Mutation by mutation through a minibinder for ribosomal protein uL22

The target was the bacterial large ribosomal subunit protein uL22.

Target sequence: MEAKAVAKNIRISPRKARLVVDMIRGKGLEEARAILKFTPHRGSAPIAKVLNSAAANAINNLDLLEDSLFVKAAYVDEGMVFKRVLPRARGRADIIRKKTSHITIIVGEKNGK

Starting binder: SIEEEKEEVKIISEILERIIKEIKKTKKEGEEHATKLYMRVFRLFLKALLKYEKLPEVPEFLEKFYKENKEVIEKQLQ

Computed backbone of the complex, before any changes:
């Protein structure tokens, strides 16, 4: 049995998000949370929220024990690219592209392999 | 690329420094479970750092912490 959570269009580049997500894959829930605690960039809080949502889905919907949960799968997809307009001199404007990420975390039961 | 690896090494080094600070805090507070957990997390980031073949310089804080905790760290790496 497994539970899933997804966050879309999080303002963190896919490369930076994958650095964190790759670290938590395969870890128990407690260890995954500790890894995220020490990750100092802006994207770690949204990733922690996705992890906690997946865990809550497993506990509340599947009646699984929190102590039995681990990160079964975790991955990052490219999200929307936001355009920002920066006014420049003499009526000109620059367009800046800001990348986002879709973050998917699936938690499963350690003994339910 | 070399530039991407330098940035990744810097990020991991900063994370390691934060973990060391928190381990010292939990040891002072007598939080044995948290201290053991954070030592495991330290090892994970240390392993990640050691995958880089050409580390510029090992930061002094990391070298001191490793020497002070060598037996614990190496036991967990096995």
């Amino acid at each position: 049995m497994e539970a899933k959570a997804v966050a879309k269009n999080i303002r963190i580049s896919p490369r930076k998000a994958r650095l964190v997500v790759d670290m938590i894959r395969g870890k128990g829930l407690e260890e995954a949370r500790a890894i995220l605690k020490f990750t100092p960039h802006r994207g770690s809080a949204p990733i922690a929220k996705v992890l906690n949502s997946a865990a809550a889905n497993a506990i509340n919907n599947l009646d699984l024990l929190e102590d039995s949960l681990f990160v079964k799968a975790a991955y990052v997809d490219e999200g929307m690219v936001f355009k920002r307009v920066l006014p420049r001199a003499r009526g000109r404007a620059d367009i800046i592209r800001k990348k986002t990420s879709h973050i998917t975390i699936i938690v499963g039961e350690k003994n339910g392999k | 690329s070399i530039e991407e690896e330098k940035e990744e090494v810097k990020i991991i080094s900063e994370i390691l420094e934060r973990i060391i600070k928190e381990i010292k805090k939990t040891k002072k507070e007598g939080e044995e479970h948290a201290t053991k957990l954070y030592m495991r997390v330290f090892r994970l980031f240390l392993k990640a750092l050691l995958k880089y073949e050409k580390l510029p310089e090992v930061p002094e804080f990391l070298e001191k912490f490793y020497k002070e905790n060598k037996e614990v760290i190496e036991k967990q790496l096995q």

All structures and binding outcomes here are in silico predictions based on a model's view of the interface, and none was measured.

1. The first step mutated binder Ile19 to Val, Leu37 to Tyr, Tyr38 to Leu and Leu44 to Tyr, and scored far below the starting design, which remained the baseline. Ile19 and Tyr38 had both rested against target Phe38, while Leu37 and Leu44 lay along the target helix bearing Glu31, Ala34 and Ile35. The variant could not be placed reliably. Smaller side chains at Phe38 may have loosened the fit, or the new tyrosines may have crowded it.

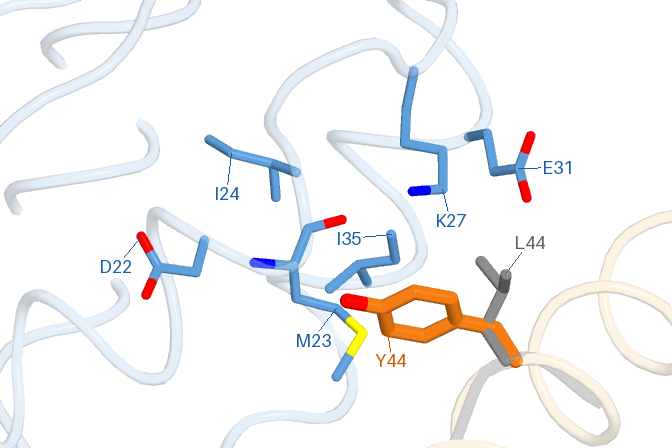
Binder Leu44 to Tyr, overlaid on the earlier pose, with the old side chain gray, the new one orange and target residues, including Met23, Lys27, Glu31 and Ile35, blue. Dashes in these pictures mark polar contacts in a single prediction; the text goes by what most predictions agree on, which may be fewer bonds.

2. Binder Phe45 to Trp gave a better predicted binder and became the baseline. From helix 2, the phenylalanine had touched target Met23 and Ile35. The tryptophan kept Met23, gave up Ile35 and extended to Leu19, Val20 and Thr39, while binder Ile12 also met target Leu19. The gain probably came from covering this largely nonpolar patch, which the longer indole ring could reach.

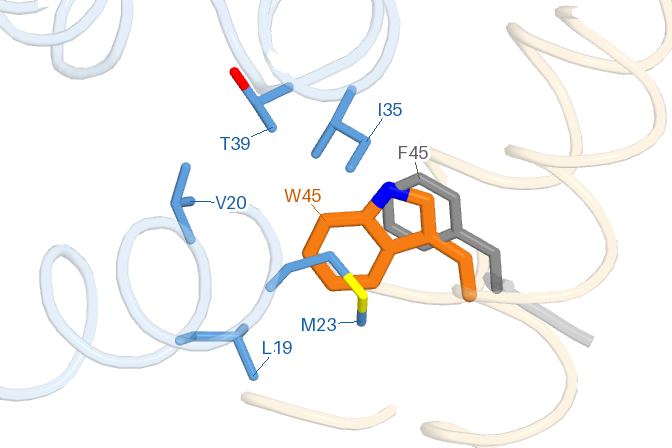
Binder Phe45 to Trp beside target Leu19, Val20, Met23, Ile35 and Thr39.

3. Mutating binder Glu4 to Trp, Glu8 to Tyr, Leu44 to Val and Trp45 to Tyr was disfavored by the calculation. Both helix 1 glutamates had formed salt bridges with target Arg15, and their aromatic replacements offered only packing. Val44 still touched target Met23 and Ile35. Tyr45 hydrogen-bonded to target Thr39 and the Ile35 backbone but did not reach Leu19 or Val20. The lost charge pairing may have outweighed the new bonds, though no mutation was isolated here.

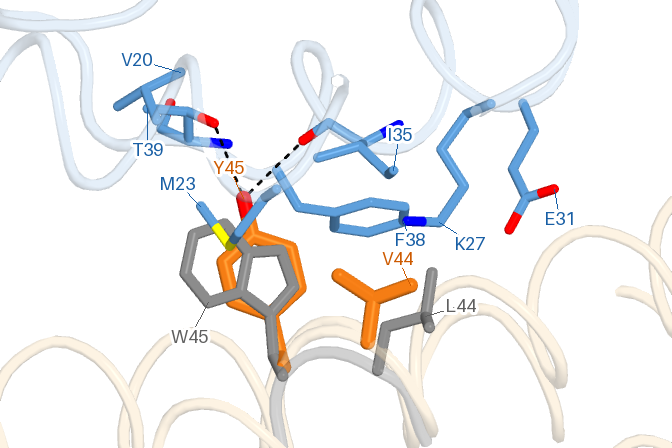
Binder Trp45 to Tyr and Leu44 to Val, with target residues including Val20, Met23, Ile35 and Thr39.

4. Binder Arg18 to Phe made a much poorer predicted binder. In the baseline this helix 1 arginine only grazed target Pro40 and His41, yet the mutant had no dependable bound arrangement. A rigid ring may suit that edge less well than a flexible, charged chain, but such faint contacts do not explain the size of the drop.

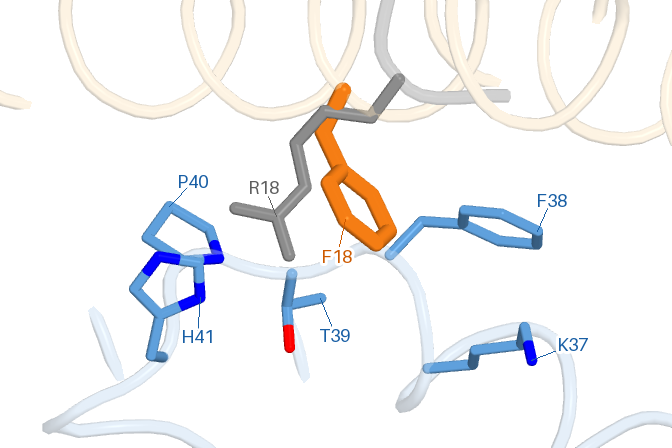
Binder Arg18 to Phe, overlaid on the earlier pose near target Phe38, Pro40 and His41.

5. With binder Lys75 mutated to Glu, the design scored far below the baseline. Lys75 sat on helix 3 with no lasting contact to the target, and after the charge reversal the model could not settle on a complex. The contacts offer no explanation.

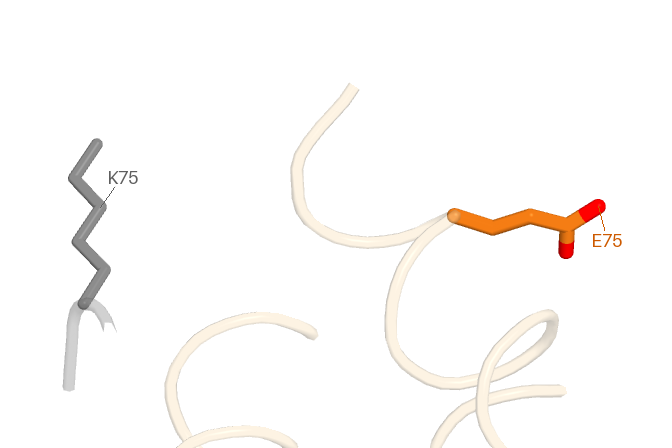
Binder Lys75 to Glu, overlaid on the earlier pose, with no target residue near enough to draw.

6. Binder Glu4 to Arg was strongly disfavored. Near the start of helix 1, the glutamate had lain against target Arg15 and formed a salt bridge with it, whereas the arginine found no stable partner. The likely cost was the loss of that charge pair, perhaps compounded by repulsion between two positive side chains.

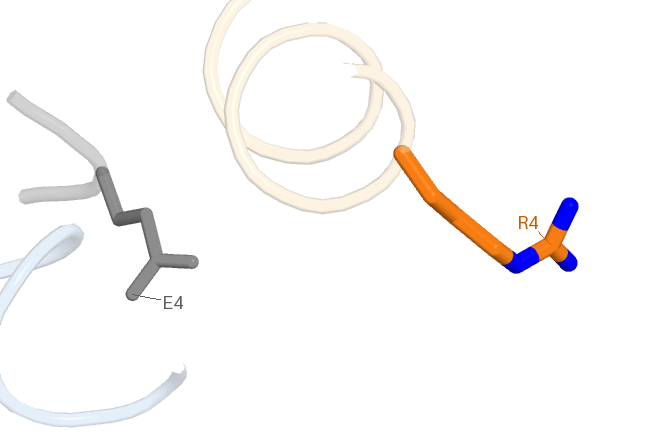
Binder Glu4 to Arg, with the old binder overlaid on the new pose and no target residue within drawing range.

7. Binder Leu44 to Val, this time alone, scored far below the baseline. The helix 2 leucine had nestled against target Met23 and Ile35, and the valine held neither. The binder shifted, separating its Ile11 from target Lys16 and its Ile12 and Trp45 from target Leu19. Valine is shorter and less comfortable in a helix, which may have mattered, although it had kept both contacts in step 3, so reach cannot be the whole explanation.

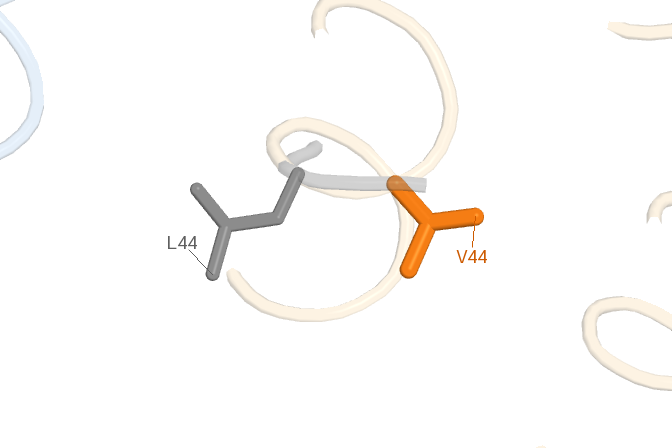
Binder Leu44 to Val, with the old binder overlaid on the new pose and no target residue close enough to show.

8. This step combined binder Trp45 to Phe, Ala48 to Glu, Glu63 to Lys and Leu77 to Phe, and produced a poorer predicted binder. Phe45 returned to target Met23 and Ile35, giving up Leu19, Val20 and Thr39, and binder Ile11 lost target Lys16. Ala48 had only brushed target Met23, and none of the other new side chains engaged the target consistently. Undoing step 2 is a plausible cause, though the accompanying mutations may have contributed.

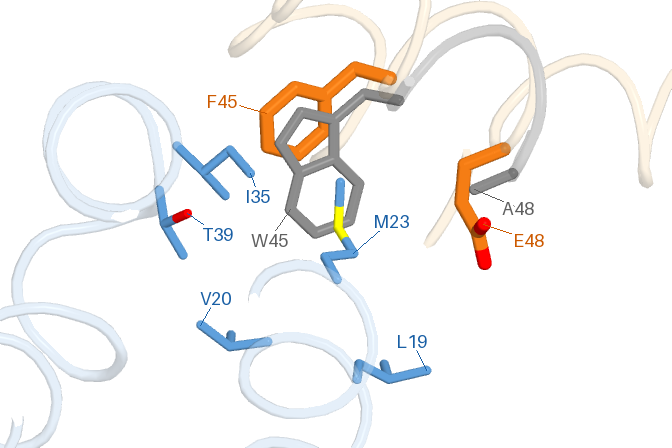
Binder Trp45 to Phe and Ala48 to Glu, with target Leu19, Val20, Met23, Ile35 and Thr39.

9. Binder Ile19 to Leu was heavily disfavored by the calculation. This helix 1 isoleucine made only glancing contact with target Phe38 in the baseline, and the leucine variant could not be positioned with confidence. The two residues differ in branching rather than size, so shape may matter here, but the contact alone does not account for so large a loss.

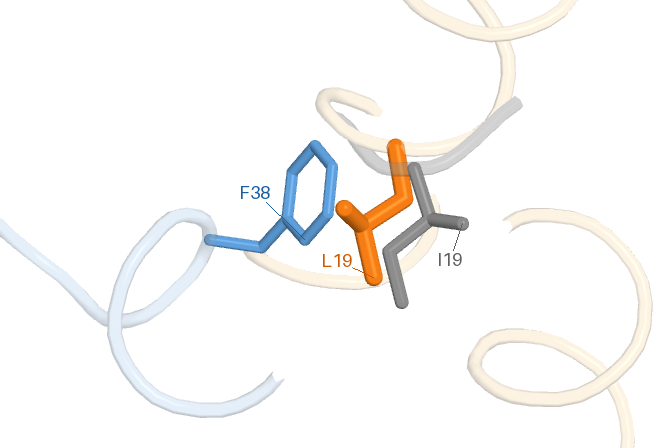
Binder Ile19 to Leu, overlaid on the earlier pose next to target Phe38.

10. Binder Glu4 to Trp, Ile15 to Phe, Val41 to Ile and Trp45 to Phe together scored far below the baseline. Some packing grew: Phe15 met target Met23, Thr39 and Pro40, and Ile41 lay against Glu31, Ala34 and Ile35, where the valine had touched Phe38. However, Trp4 lost the salt bridge to target Arg15, and Phe45 fell short of Leu19 and Val20. Added bulk apparently did not compensate, and may itself have been a burden.

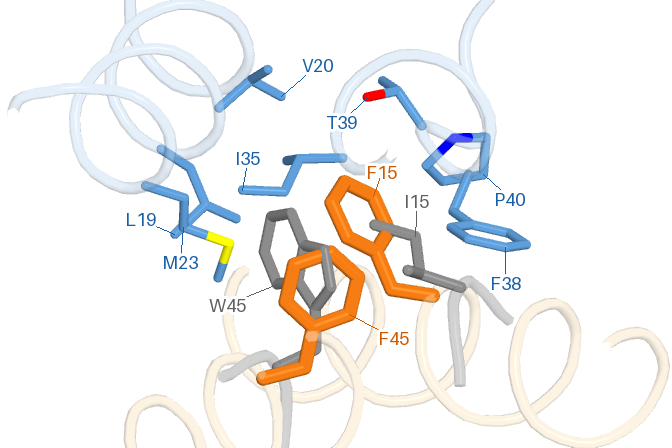
Binder Ile15 to Phe and Trp45 to Phe, with target residues including Met23, Ile35, Thr39 and Pro40.

11. Binder Arg18 to Lys yielded a far poorer predicted binder. The positive charge was retained, yet no reliable complex emerged. As in step 4, the arginine's marginal contact with target Pro40 and His41 was too slight to explain the result.

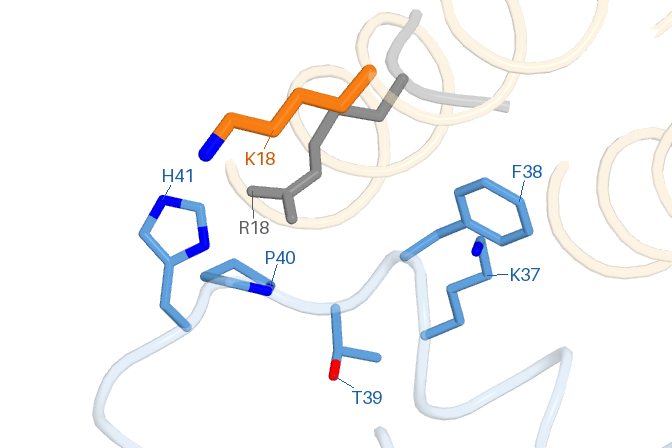
Binder Arg18 to Lys, overlaid on the earlier pose alongside target Lys37 through His41.

12. The combination of binder Glu8 to Tyr, Ile11 to Phe, His33 to Ile and Trp45 to Tyr scored below the baseline. Phe11 spread over target Lys16, Val20, Thr39 and Pro40, and Ile33 reached Glu31, but Tyr8 could only pack against Arg15 where the glutamate had paired with its charge. The binder moved, forming salt bridges from its Glu4 to target Lys99 and its Glu5 to target Arg15. On helix 2, Tyr45 had no lasting contact, Tyr38 left target Phe38 and Leu44 left target Ile35. Helix 1 seems to have gained at the expense of helix 2.

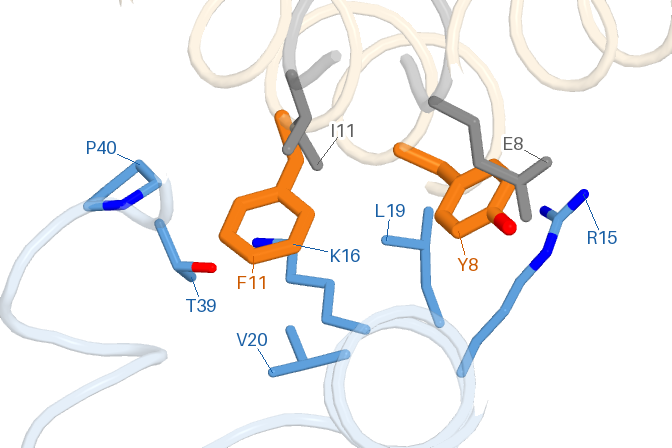
Binder Ile11 to Phe and Glu8 to Tyr, with target Arg15, Lys16, Leu19, Val20, Thr39 and Pro40.

13. Binder Glu8 to Asp, Arg18 to Lys, Trp45 to Phe and Tyr66 to Phe scored about level with the baseline, which was kept. Asp8 preserved the salt bridge to target Arg15, Lys18 leaned on target Phe38, and Phe66 stayed out of the interface. Phe45 again touched target Met23 and Ile35, while binder Ile11 and Ile12 lost target Lys16 and Leu19, respectively. Lys18 had been very costly alone, so its effect evidently depended on the surrounding sequence.

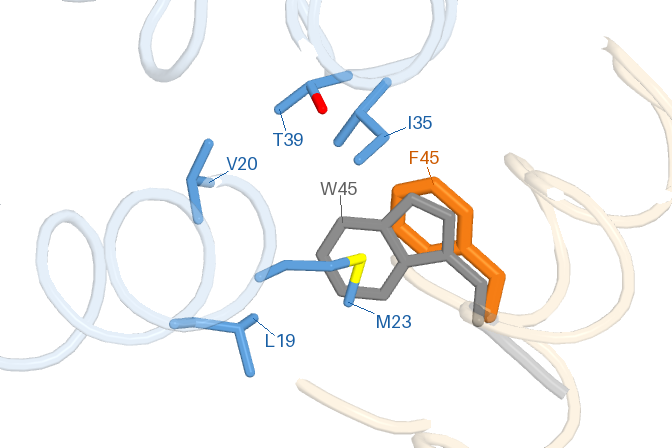
Binder Trp45 to Phe among target Leu19, Val20, Met23, Ile35 and Thr39.

14. Mutating binder Tyr38 to Leu on its own was strongly disfavored. The helix 2 tyrosine had packed against the target's Phe38, and without it the model found no convincing placement. Leucine is hydrophobic but lacks a broad, flat ring, so the aromatic pairing was probably important. This mutation could also have contributed to the drop in step 1.

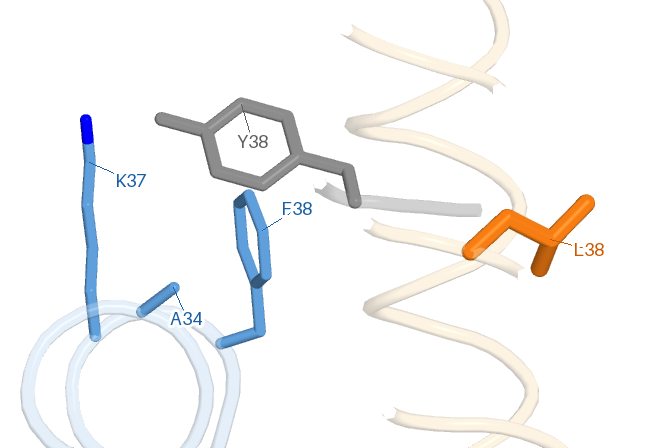
Binder Tyr38 to Leu, with target Ala34, Lys37 and Phe38.

15. Binder Glu8 to Asp, Ile11 to Phe, Trp45 to Phe and Lys75 to Glu made a better predicted binder, and all four were carried into the new baseline. Asp8 kept the salt bridge to target Arg15 and also touched Leu19. Where Ile11 had met target Lys16 and Leu19, Phe11 added Val20, Thr39 and Pro40, while Phe45 sat on Met23 and Ile35. A reasonable reading is that Phe11 took over the patch the tryptophan had covered, though no variant tested it alone. Glu75 made no sustained contact, and why it was tolerated here but not in step 5 is unexplained.

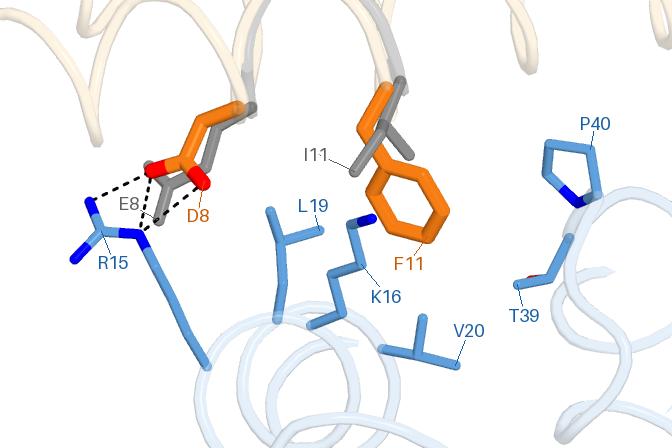
Binder Ile11 to Phe and Glu8 to Asp, with target Arg15, Lys16, Leu19, Val20, Thr39 and Pro40.

16. Binder Ile15 to Phe, Ile19 to Leu, Tyr38 to Phe and Phe45 to Tyr scored far below the new baseline. Ile15, Ile19 and Tyr38 had all converged on target Phe38, and Phe45 had covered target Met23 and Ile35. No trustworthy complex was predicted for the variant. Reshaping so much of the cluster around Phe38 may have spoiled its fit, and Leu19 in the binder had already been disfavored alone in step 9.

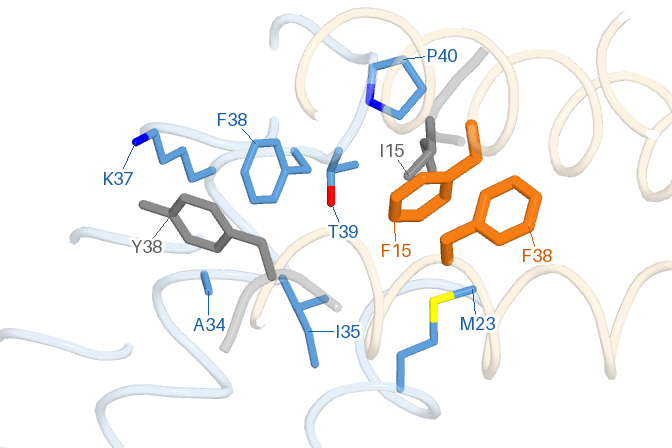
Binder Ile15 to Phe and Tyr38 to Phe, with target residues including Ala34, Lys37, Phe38 and Pro40.

The best design overall came from step 15. It scored far above the start, had a confidently predicted interface, and differed from the starting binder by Glu8 to Asp, Ile11 to Phe and Lys75 to Glu.

Final binder: SIEEEKEDVKFISEILERIIKEIKKTKKEGEEHATKLYMRVFRLFLKALLKYEKLPEVPEFLEKFYKENKEVIEEQLQ

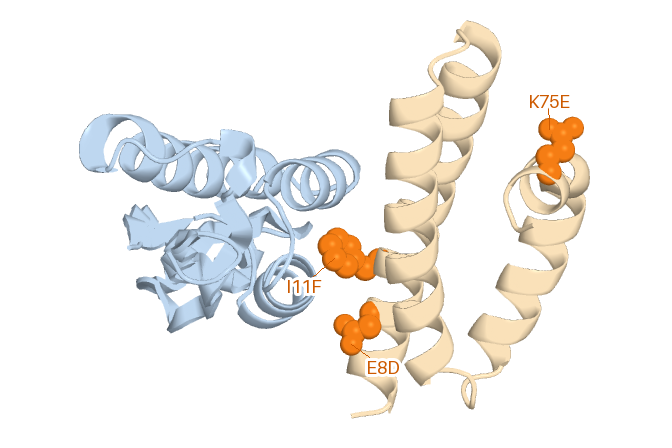
The whole final complex, with the target pale blue, the binder pale orange and the side chains that differ from the start as orange spheres.

For this target, the predictions favored acidic side chains at binder positions 4 and 8, paired with target Arg15, and either Glu or Asp served at position 8. They also favored an aromatic ring over target Leu19, Val20 and Thr39, supplied by binder Trp45 or, in the best design, by Phe11 with Phe45 on the neighboring target Met23 and Ile35. Binder Ile15, Arg18, Ile19, Glu22 and Tyr38 surrounded target Phe38. The binder's aliphatic Leu37, Val41 and Leu44 lined the target helix carrying Ala34 and Ile35, flanked by polar links from binder His33 to target Glu30 and from binder Arg40 to target Glu31.

The calculation disfavored every variant that removed either acid, replaced binder Ile15, Ile19, Tyr38 or Leu44, or put Tyr at position 45, although several of those mutations were only seen in combination. Mutations at binder positions 18 and 75 depended on context, so they are best judged within the full sequence that will carry them.